Engineer: The target is a DUF6668 family protein from an unclassified Actinomyces, possibly just one domain of it: MPIPPPPAVVAARPWAPGVDGLTVRRHIRRSTVDGAPLLWIVGAHGGAGTSTWAHLLGAGDAGAAWPQHVNPTRLLSIVVCCRSTAAGLRAAQDVAIEWASGALPGQLVGLVVGADAPGRLPRELRDQLQITSGAFPHCVFVPWQAHWRFAKENDVNADHSRRINKIAATVAAWTERILG

The starting binder is a 64-residue minibinder: MPKGYFELFADVIRETGSDDEDEIIELAVDEYLKERKIRDDKKTREKYKKKFSKSFDFFVERQR

The predicted pose of the binder on its target:
């Protein structure tokens, strides 16, 4: 059984797998970054939309990996993205559990769930979304954006729609009390 | 930063050593409602207890 840092005096998020019977399951790959942003967008899986949200928010794009800055005093704020599929929501839940274990550096801020298809989510996925959203400090659902399907990589525009800009502002507000 | 369900479960287990699901859920709901400034009335508490109970089984499965 792996041993995380044993807690003698509880500091922020000390965790020992096997303390209280809990086991850390490594789910998300780790990466090292050296960019200027303090906010980073992490995909719970591939194709989660991290490049889009990094652009909209002026944030770092970590892809499907959890970043740690090369400067260990530089604590990063993390927004996770996933698609509104059963697999996507499950991947987001797995990231949240790994975060809850204390194994991941930085600060988890929230989840952005992007609709994977037009139309309403089926009841089963809406139920799964409700459960998944409660695993994160904040969560927002992004409705299907048909025009993103037609856009080239370099044609993404922060002003594509008033709704997307409002959602981006909401996500940015999650971090304002943390980021200086 | 407010904590999500899984983080609250982990914190309660670590702080109390409890293996009682009902106790863990009650304590986690207490903190969730407090942190998010949600009114702690009977209807609201029962709504969150149901959500937390559904997610607790998932949490335990992944934490064995």
């Amino acid at each position: 059984m792996p041993i995380p840092p044993p807690p003698a005096v509880v500091a922020a998020r000390p965790w020992a797998p096997g303390v209280d019977g809990l086991t850390v399951r490594r789910h998300i790959r780790r990466s090292t970054v050296d960019g200027a942003p303090l906010l980073w967008i992490v995909g719970a899986h591939g194709g989660a939309g991290t490049s889009t949200w990094a652009h909209l928010l002026g944030a770092g794009d970590a892809g499907a990996a959890w970043p740690q800055h090369v400067n260990p005093t530089r604590l990063l704020s993390i927004v996770v993205c996933c698609r509104s599929t059963a697999a996507g929501l499950r991947a987001a839940q797995d990231v949240a559990i790994e975060w809850a274990s204390g194994a991941l550096p930085g600060q988890l801020v929230g989840l952005v769930v992007g609709a994977d298809a037009p139309g309403r989510l089926p009841r089963e996925l809406r139920d799964q979304l409700q459960i998944t959203s409660g695993a994160f400090p904040h969560c927002v659902f992004v409705p299907w954006q048909a025009h993103w399907r037609f856009a080239k990589e370099n044609d993404v525009n922060a002003d594509h729609s008033r709704r997307i800009n409002k959602i981006a502002a909401t996500v940015a507000a999650w971090t304002e009390r943390i980021l200086g | 930063m407010p904590k999500g369900y899984f983080e609250l479960f982990a914190d309660v287990i670590r702080e109390t050593g409890s293996d009682d699901e009902d106790e863990i859920i009650e304590l986690a709901v207490d903190e969730y409602l407090k942190e998010r400034k949600i009114r702690d009335d009977k209807k609201t508490r029962e709504k969150y207890k149901k959500k937390f109970s559904k997610s607790f089984d998932f949490f335990v499965e992944r934490q064995r």

What does the site look like?

Analyst: Every structure and binding effect here is computed, not measured. The binder's first helix sets Tyr5, Phe6 and Glu7 against two helical stretches of the target, Gln93 to Ala100 and Ile131 to Ala135. Its third helix approaches target Ile97 and Leu22, while its N-terminus and second helix lie near target Pro137.

Engineer: If Gly4→Asn and Tyr5→Leu were adopted in the binder, would they be worth keeping?

Analyst: No, predicted binding declines sharply, with no reliable pose. Gly4 only grazes the target, whereas Tyr5 rests on target Ile131 and Gly134 and shares a backbone hydrogen bond with the latter. Losing the ring or crowding position 4 could be responsible.

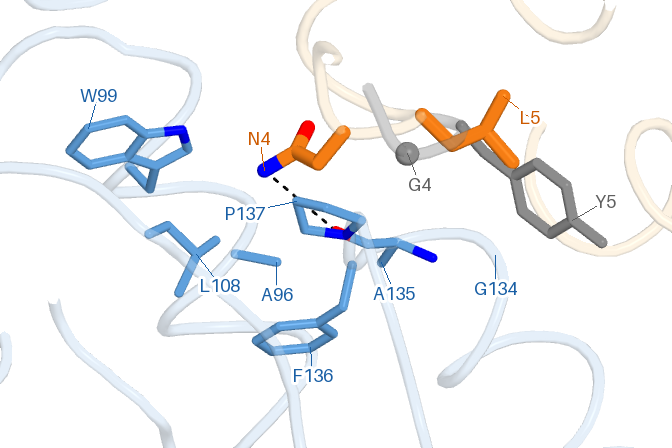
Gly4→Asn and Tyr5→Leu near target Gly134, Ala135 and Phe136, with old side chains gray, new ones orange and target residues blue. Only one of the repeated predictions is pictured each time, with dashes for its possible hydrogen bonds; some don't hold up in repeat predictions, and the text doesn't count them.

Engineer: Do Tyr5→Arg and Phe6→His push affinity up or down?

Analyst: Far down, by prediction, and the binder's placement becomes uncertain. Phe6 normally lies against target Gln93, Ala96, Ile97 and Ala135. That mostly nonpolar surface probably suits aromatic rings better than these more polar replacements, though neither mutation appears alone.

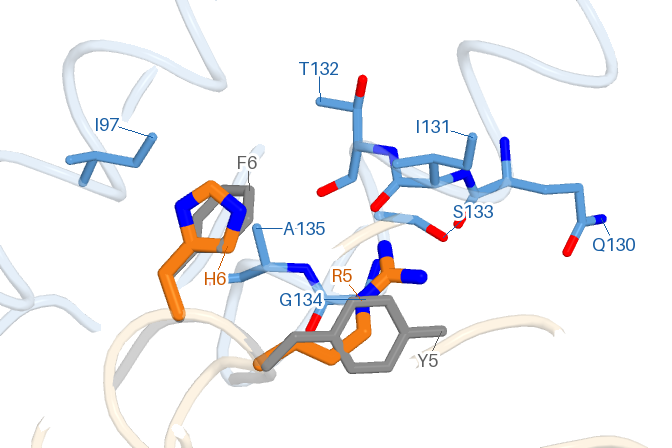
Tyr5→Arg and Phe6→His, overlaid on the parent's pose, near target Ile97, Ile131 and Gly134.

Engineer: Classify the Gly4→Phe, Phe6→Trp mutant as affinity-enhancing, affinity-reducing or neutral.

Analyst: Strongly affinity-reducing in the model, again without a trustworthy pose. Both mutations add bulk beside target Ala135, so there may simply be too little room.

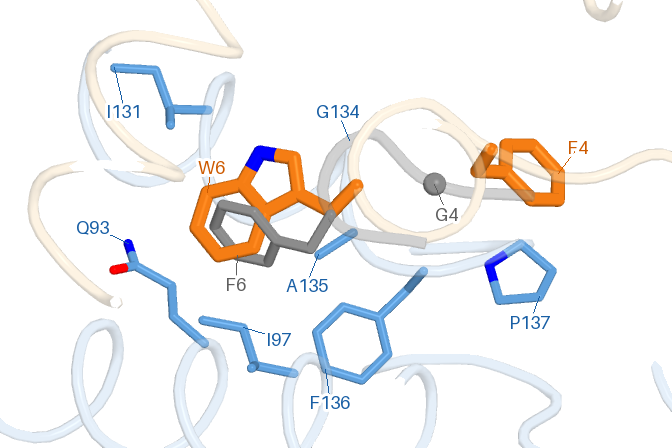
Gly4→Phe and Phe6→Trp near target Ile97, Ala135 and Phe136.

Engineer: Would Gln63→Ile be worth keeping?

Analyst: Yes, predicted binding improves, and this becomes the parent sequence. Gln63 merely brushes target Trp15, Leu22, Thr23 and Ile97. Isoleucine settles against target Pro14, and binder Arg62 gains a backbone hydrogen bond with target Arg25. A nonpolar side chain plausibly suits these greasy surroundings.

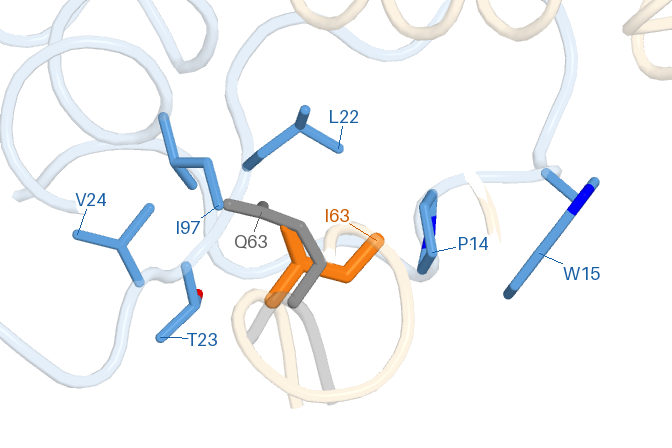
Gln63→Ile among target Pro14, Trp15, Leu22 and Ile97.

Engineer: I'd welcome your opinion on whether Ala10→Val with Arg14→Trp raises or lowers affinity.

Analyst: It lowers predicted affinity greatly, leaving no dependable pose. Ala10 sits just at the edge of target Leu22 and Ala100, and Arg14 hydrogen-bonds to the backbone of target Ala100 and Ser101. Tryptophan probably cannot reproduce those bonds, and valine may crowd the site.

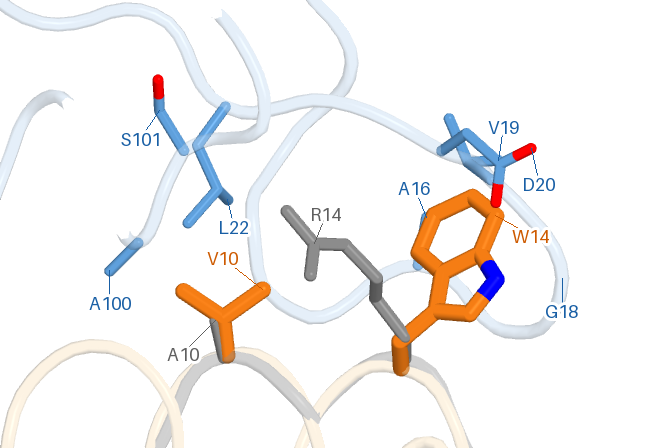
Ala10→Val and Arg14→Trp, overlaid on the parent's pose, near target Leu22, Ala100 and Ser101.

Engineer: How would you classify Arg36→Phe?

Analyst: Affinity-reducing, as modelled. Arg36 hydrogen-bonds to the backbone of target Phe136 and Pro137, whereas phenylalanine has no donor and hardly reaches the surface. Binder Met1 and Pro2 also slip off Pro137. Although binder Arg62 gains a hydrogen bond to target Gln93, the losses seem to outweigh it.

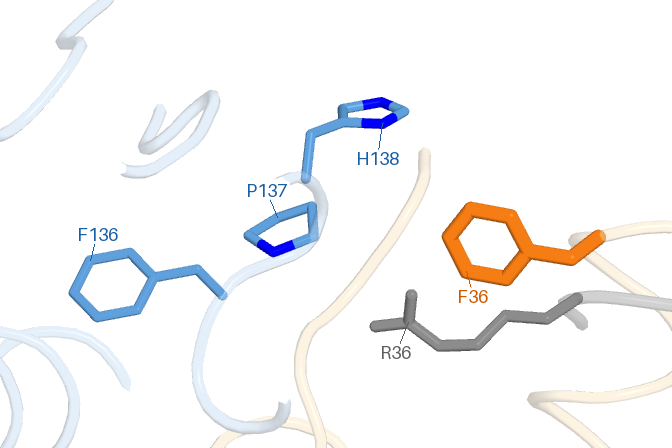
Arg36→Phe beside target Phe136, Pro137 and His138.

Engineer: If Met1→Tyr and Arg14→Ile were adopted, would binding benefit?

Analyst: No, computed binding declines steeply. Tyrosine keeps methionine's contacts with target Gln107, Val109, Pro137 and Ile178, adding His138 and a hydrogen bond to the Trp174 backbone. But Ile14 trades arginine's hydrogen bonds for contact with target Leu22, binder Glu7 loses its bond to target Trp99, and binder Arg62 nears the similarly charged target Arg25. These polar changes may cost more than the added packing returns.

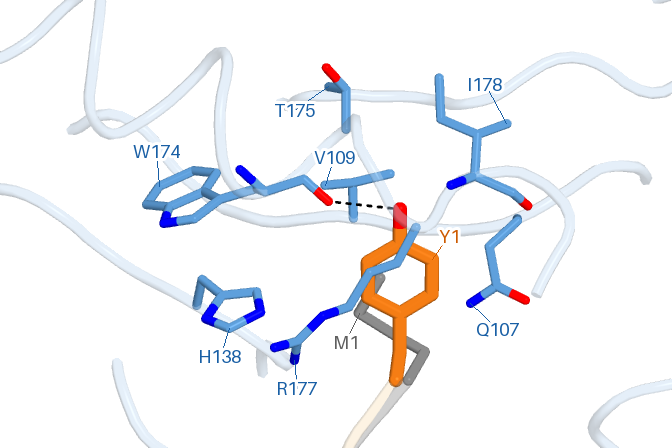
Met1→Tyr, from the mutant also carrying Arg14→Ile, near target Gln107, Val109, Trp174 and Ile178.

Engineer: Does Ile63→Phe move affinity up or down?

Analyst: Neither direction, the prediction suggests. The ring exchanges target Pro14 for Leu22, Thr23, Val24 and Ile97. Either hydrophobic side chain apparently serves, and the parent sequence keeps isoleucine.

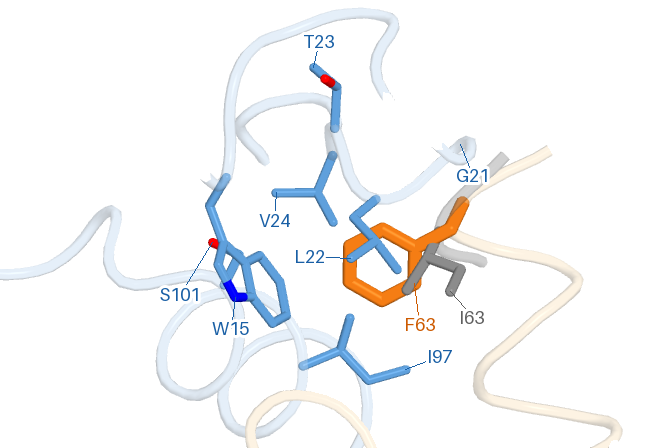
Ile63→Phe near target Leu22, Thr23, Val24 and Ile97.

Engineer: Is the Arg36→Gln, Arg62→Leu mutant enhancing, reducing or neutral?

Analyst: Affinity-enhancing, by prediction, so both mutations enter the parent sequence. Arg62 forms a salt bridge with target Asp94 but also sits near the positive Arg90. Leucine gives up the bridge and the backbone bond to target Arg25, avoids the repulsion, and lies against target Gln93 and Ile97. Binder Ile63 now meets Ile97 too. Gln36 makes no lasting contact, so I suspect position 62 supplies the gain, though nothing isolates it.

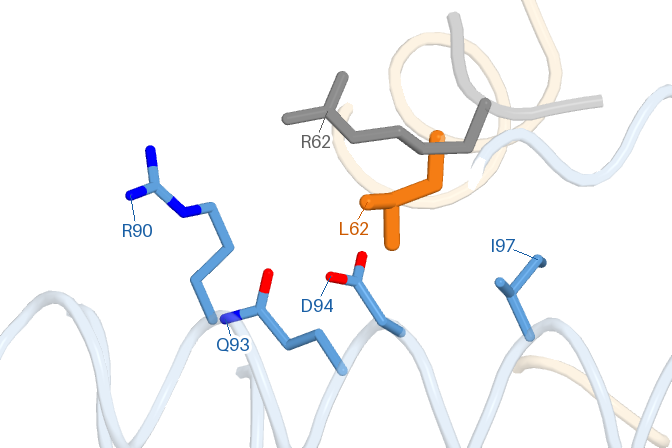
Arg62→Leu, from the mutant also carrying Arg36→Gln, near target Arg90, Gln93, Asp94 and Ile97.

Engineer: Would Met1→Ile and Leu62→Ile be worth adopting?

Analyst: No, predicted binding falls heavily and no convincing pose emerges. Met1 has been lying on target Gln107, Val109 and Pro137, and Leu62 on Gln93 and Ile97. Both positions stay hydrophobic, so shape may matter: isoleucine branches close to the backbone and could fit either site poorly.

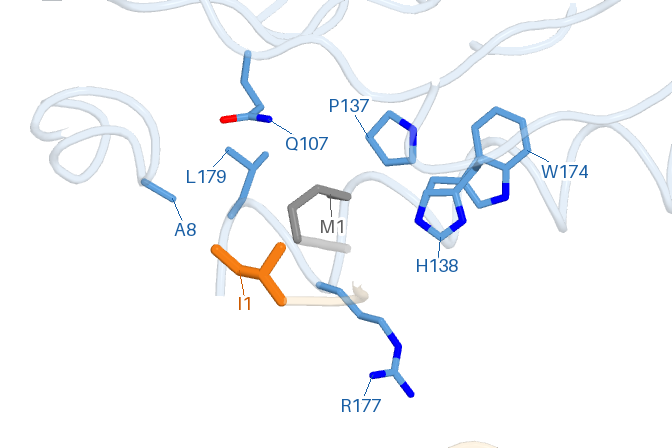
Met1→Ile, from the mutant also carrying Leu62→Ile, near target Gln107, Pro137 and Trp174.

Engineer: Which way does Glu7→Gln push affinity?

Analyst: Down, in the model. Glutamine still hydrogen-bonds to target Trp99 but no longer packs against it. A neutral amide is also generally a weaker acceptor than a carboxylate, which may contribute.

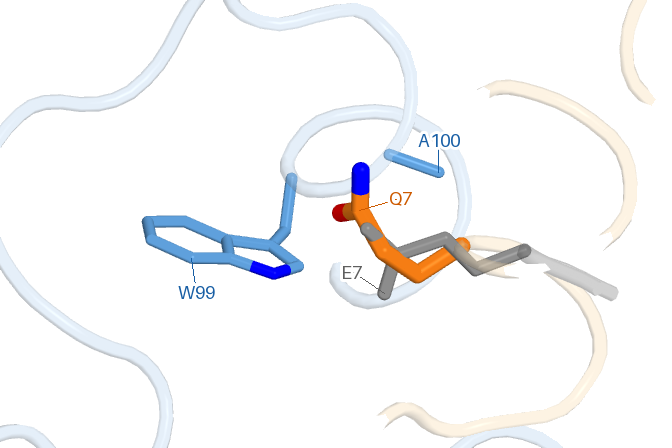
Glu7→Gln beside target Trp99 and Ala100.

Engineer: Classify the mutant with Leu62→Gln and Arg64→Gln.

Analyst: Markedly affinity-reducing, as computed. Gln62 keeps target Ile97 and gains a backbone bond with Arg25, but loses Gln93. Position 64 swaps its hydrogen bond to target Arg25 for one to Thr23 and rests against both. Losing leucine's nonpolar surface may hurt, but the contacts hardly explain so large a drop.

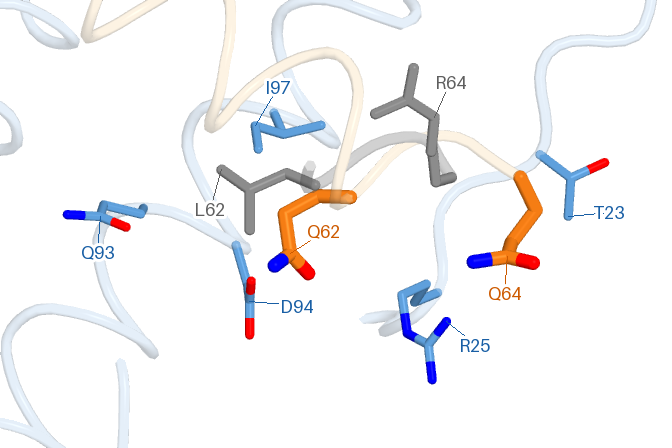
Leu62→Gln and Arg64→Gln near target Thr23, Arg25, Gln93 and Ile97.

Engineer: And would Leu62→Ala with Arg64→Tyr be worth keeping?

Analyst: No, expected binding declines greatly. Tyr64 packs and hydrogen-bonds with target Thr23 and Arg25, but Ala62 loses target Gln93, and binder Ile63 moves from target Ile97 to Trp15. New contacts at the tail may not compensate for a looser hold on the target helix, though both mutations again change positions 62 and 64 together.

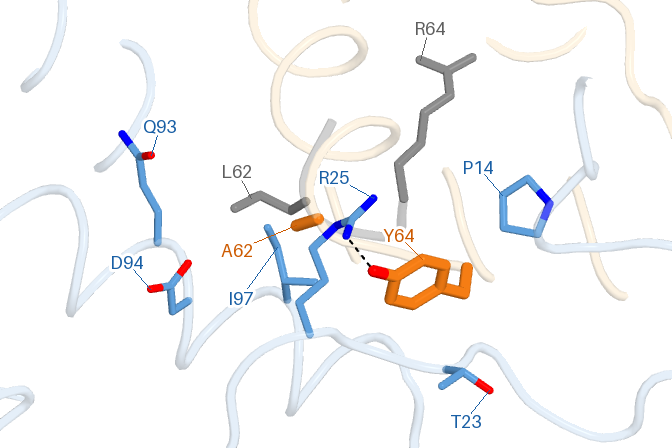
Leu62→Ala and Arg64→Tyr near target Thr23, Arg25, Gln93 and Ile97.

Engineer: Do Pro2→Leu and Phe6→Leu send affinity up or down?

Analyst: Far down, the model says, with no credible pose. In the parent sequence Pro2 touches target His138, and Phe6 covers target Ala96, Ile97 and Ala135. Leucine may underfill the ring's space, or losing proline may loosen the N-terminus.

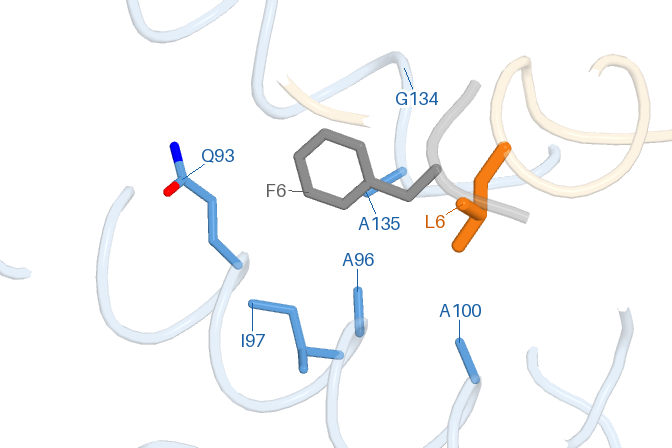
Phe6→Leu, from the mutant also carrying Pro2→Leu, near target Ala96, Ile97 and Ala135.

Engineer: How do you classify Gln36→Arg with Phe58→Arg?

Analyst: Affinity-enhancing, by prediction, and both are carried forward. The restored Arg36 hydrogen-bonds to the backbone of target Pro137. Arg58 keeps phenylalanine's contact with target Ile131 and adds packing and a hydrogen bond with Gln93, despite the like charge of nearby target Arg90. Either mutation or both could account for the gain.

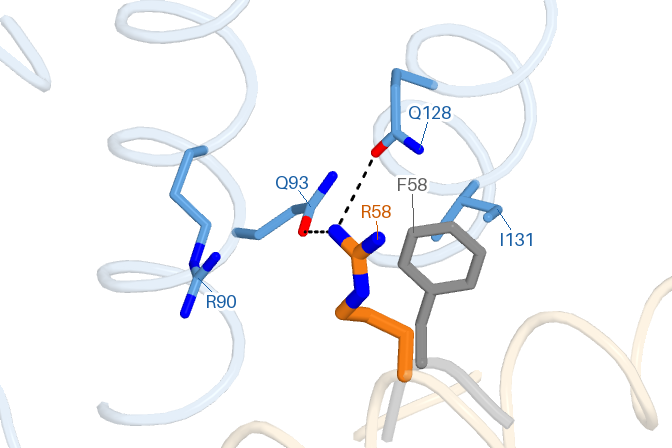
Phe58→Arg, from the mutant also carrying Gln36→Arg, near target Arg90, Gln93 and Ile131.

Engineer: Which design is best overall?

Analyst: That one, which differs from the start by Phe58→Arg, Arg62→Leu and Gln63→Ile. It is predicted to bind far better, with a confidently modelled interface. Its sequence is: MPKGYFELFADVIRETGSDDEDEIIELAVDEYLKERKIRDDKKTREKYKKKFSKSFDRFVELIR

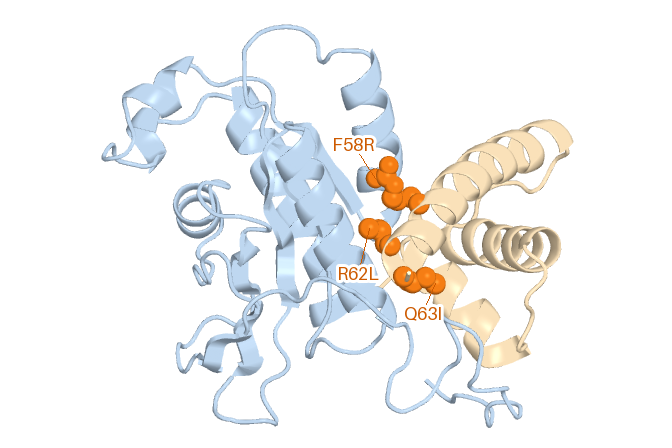
The whole final complex, with the target pale blue, the binder pale orange and side chains that differ from the start as orange spheres.

Engineer: So what does this target want from a binder?

Analyst: The predictions favor a hydrophobic cluster around target Ile97, made of binder Phe6, Phe59, Leu62 and an isoleucine or phenylalanine at 63, with Phe59 and position 63 also covering target Leu22. Binder Tyr5 lies against target Gly134, and Met1 reaches the patch around target Val109 and Pro137.

Around that core they favor well-placed hydrogen bonds: binder Glu7 to target Trp99, Arg36 to the Pro137 backbone, and Arg58 to Gln93, whose long side chain also reaches target Ile131.

They disfavor neutralizing binder Glu7 or putting phenylalanine at 36. Every mutant that replaces binder Met1, Gly4, Tyr5, Phe6, Arg14 or Leu62 fares much worse, although those mutations come in pairs, so individual blame is uncertain. Extra contacts at either end of the binder are not enough, in these models, when packing or hydrogen bonds at the center give way.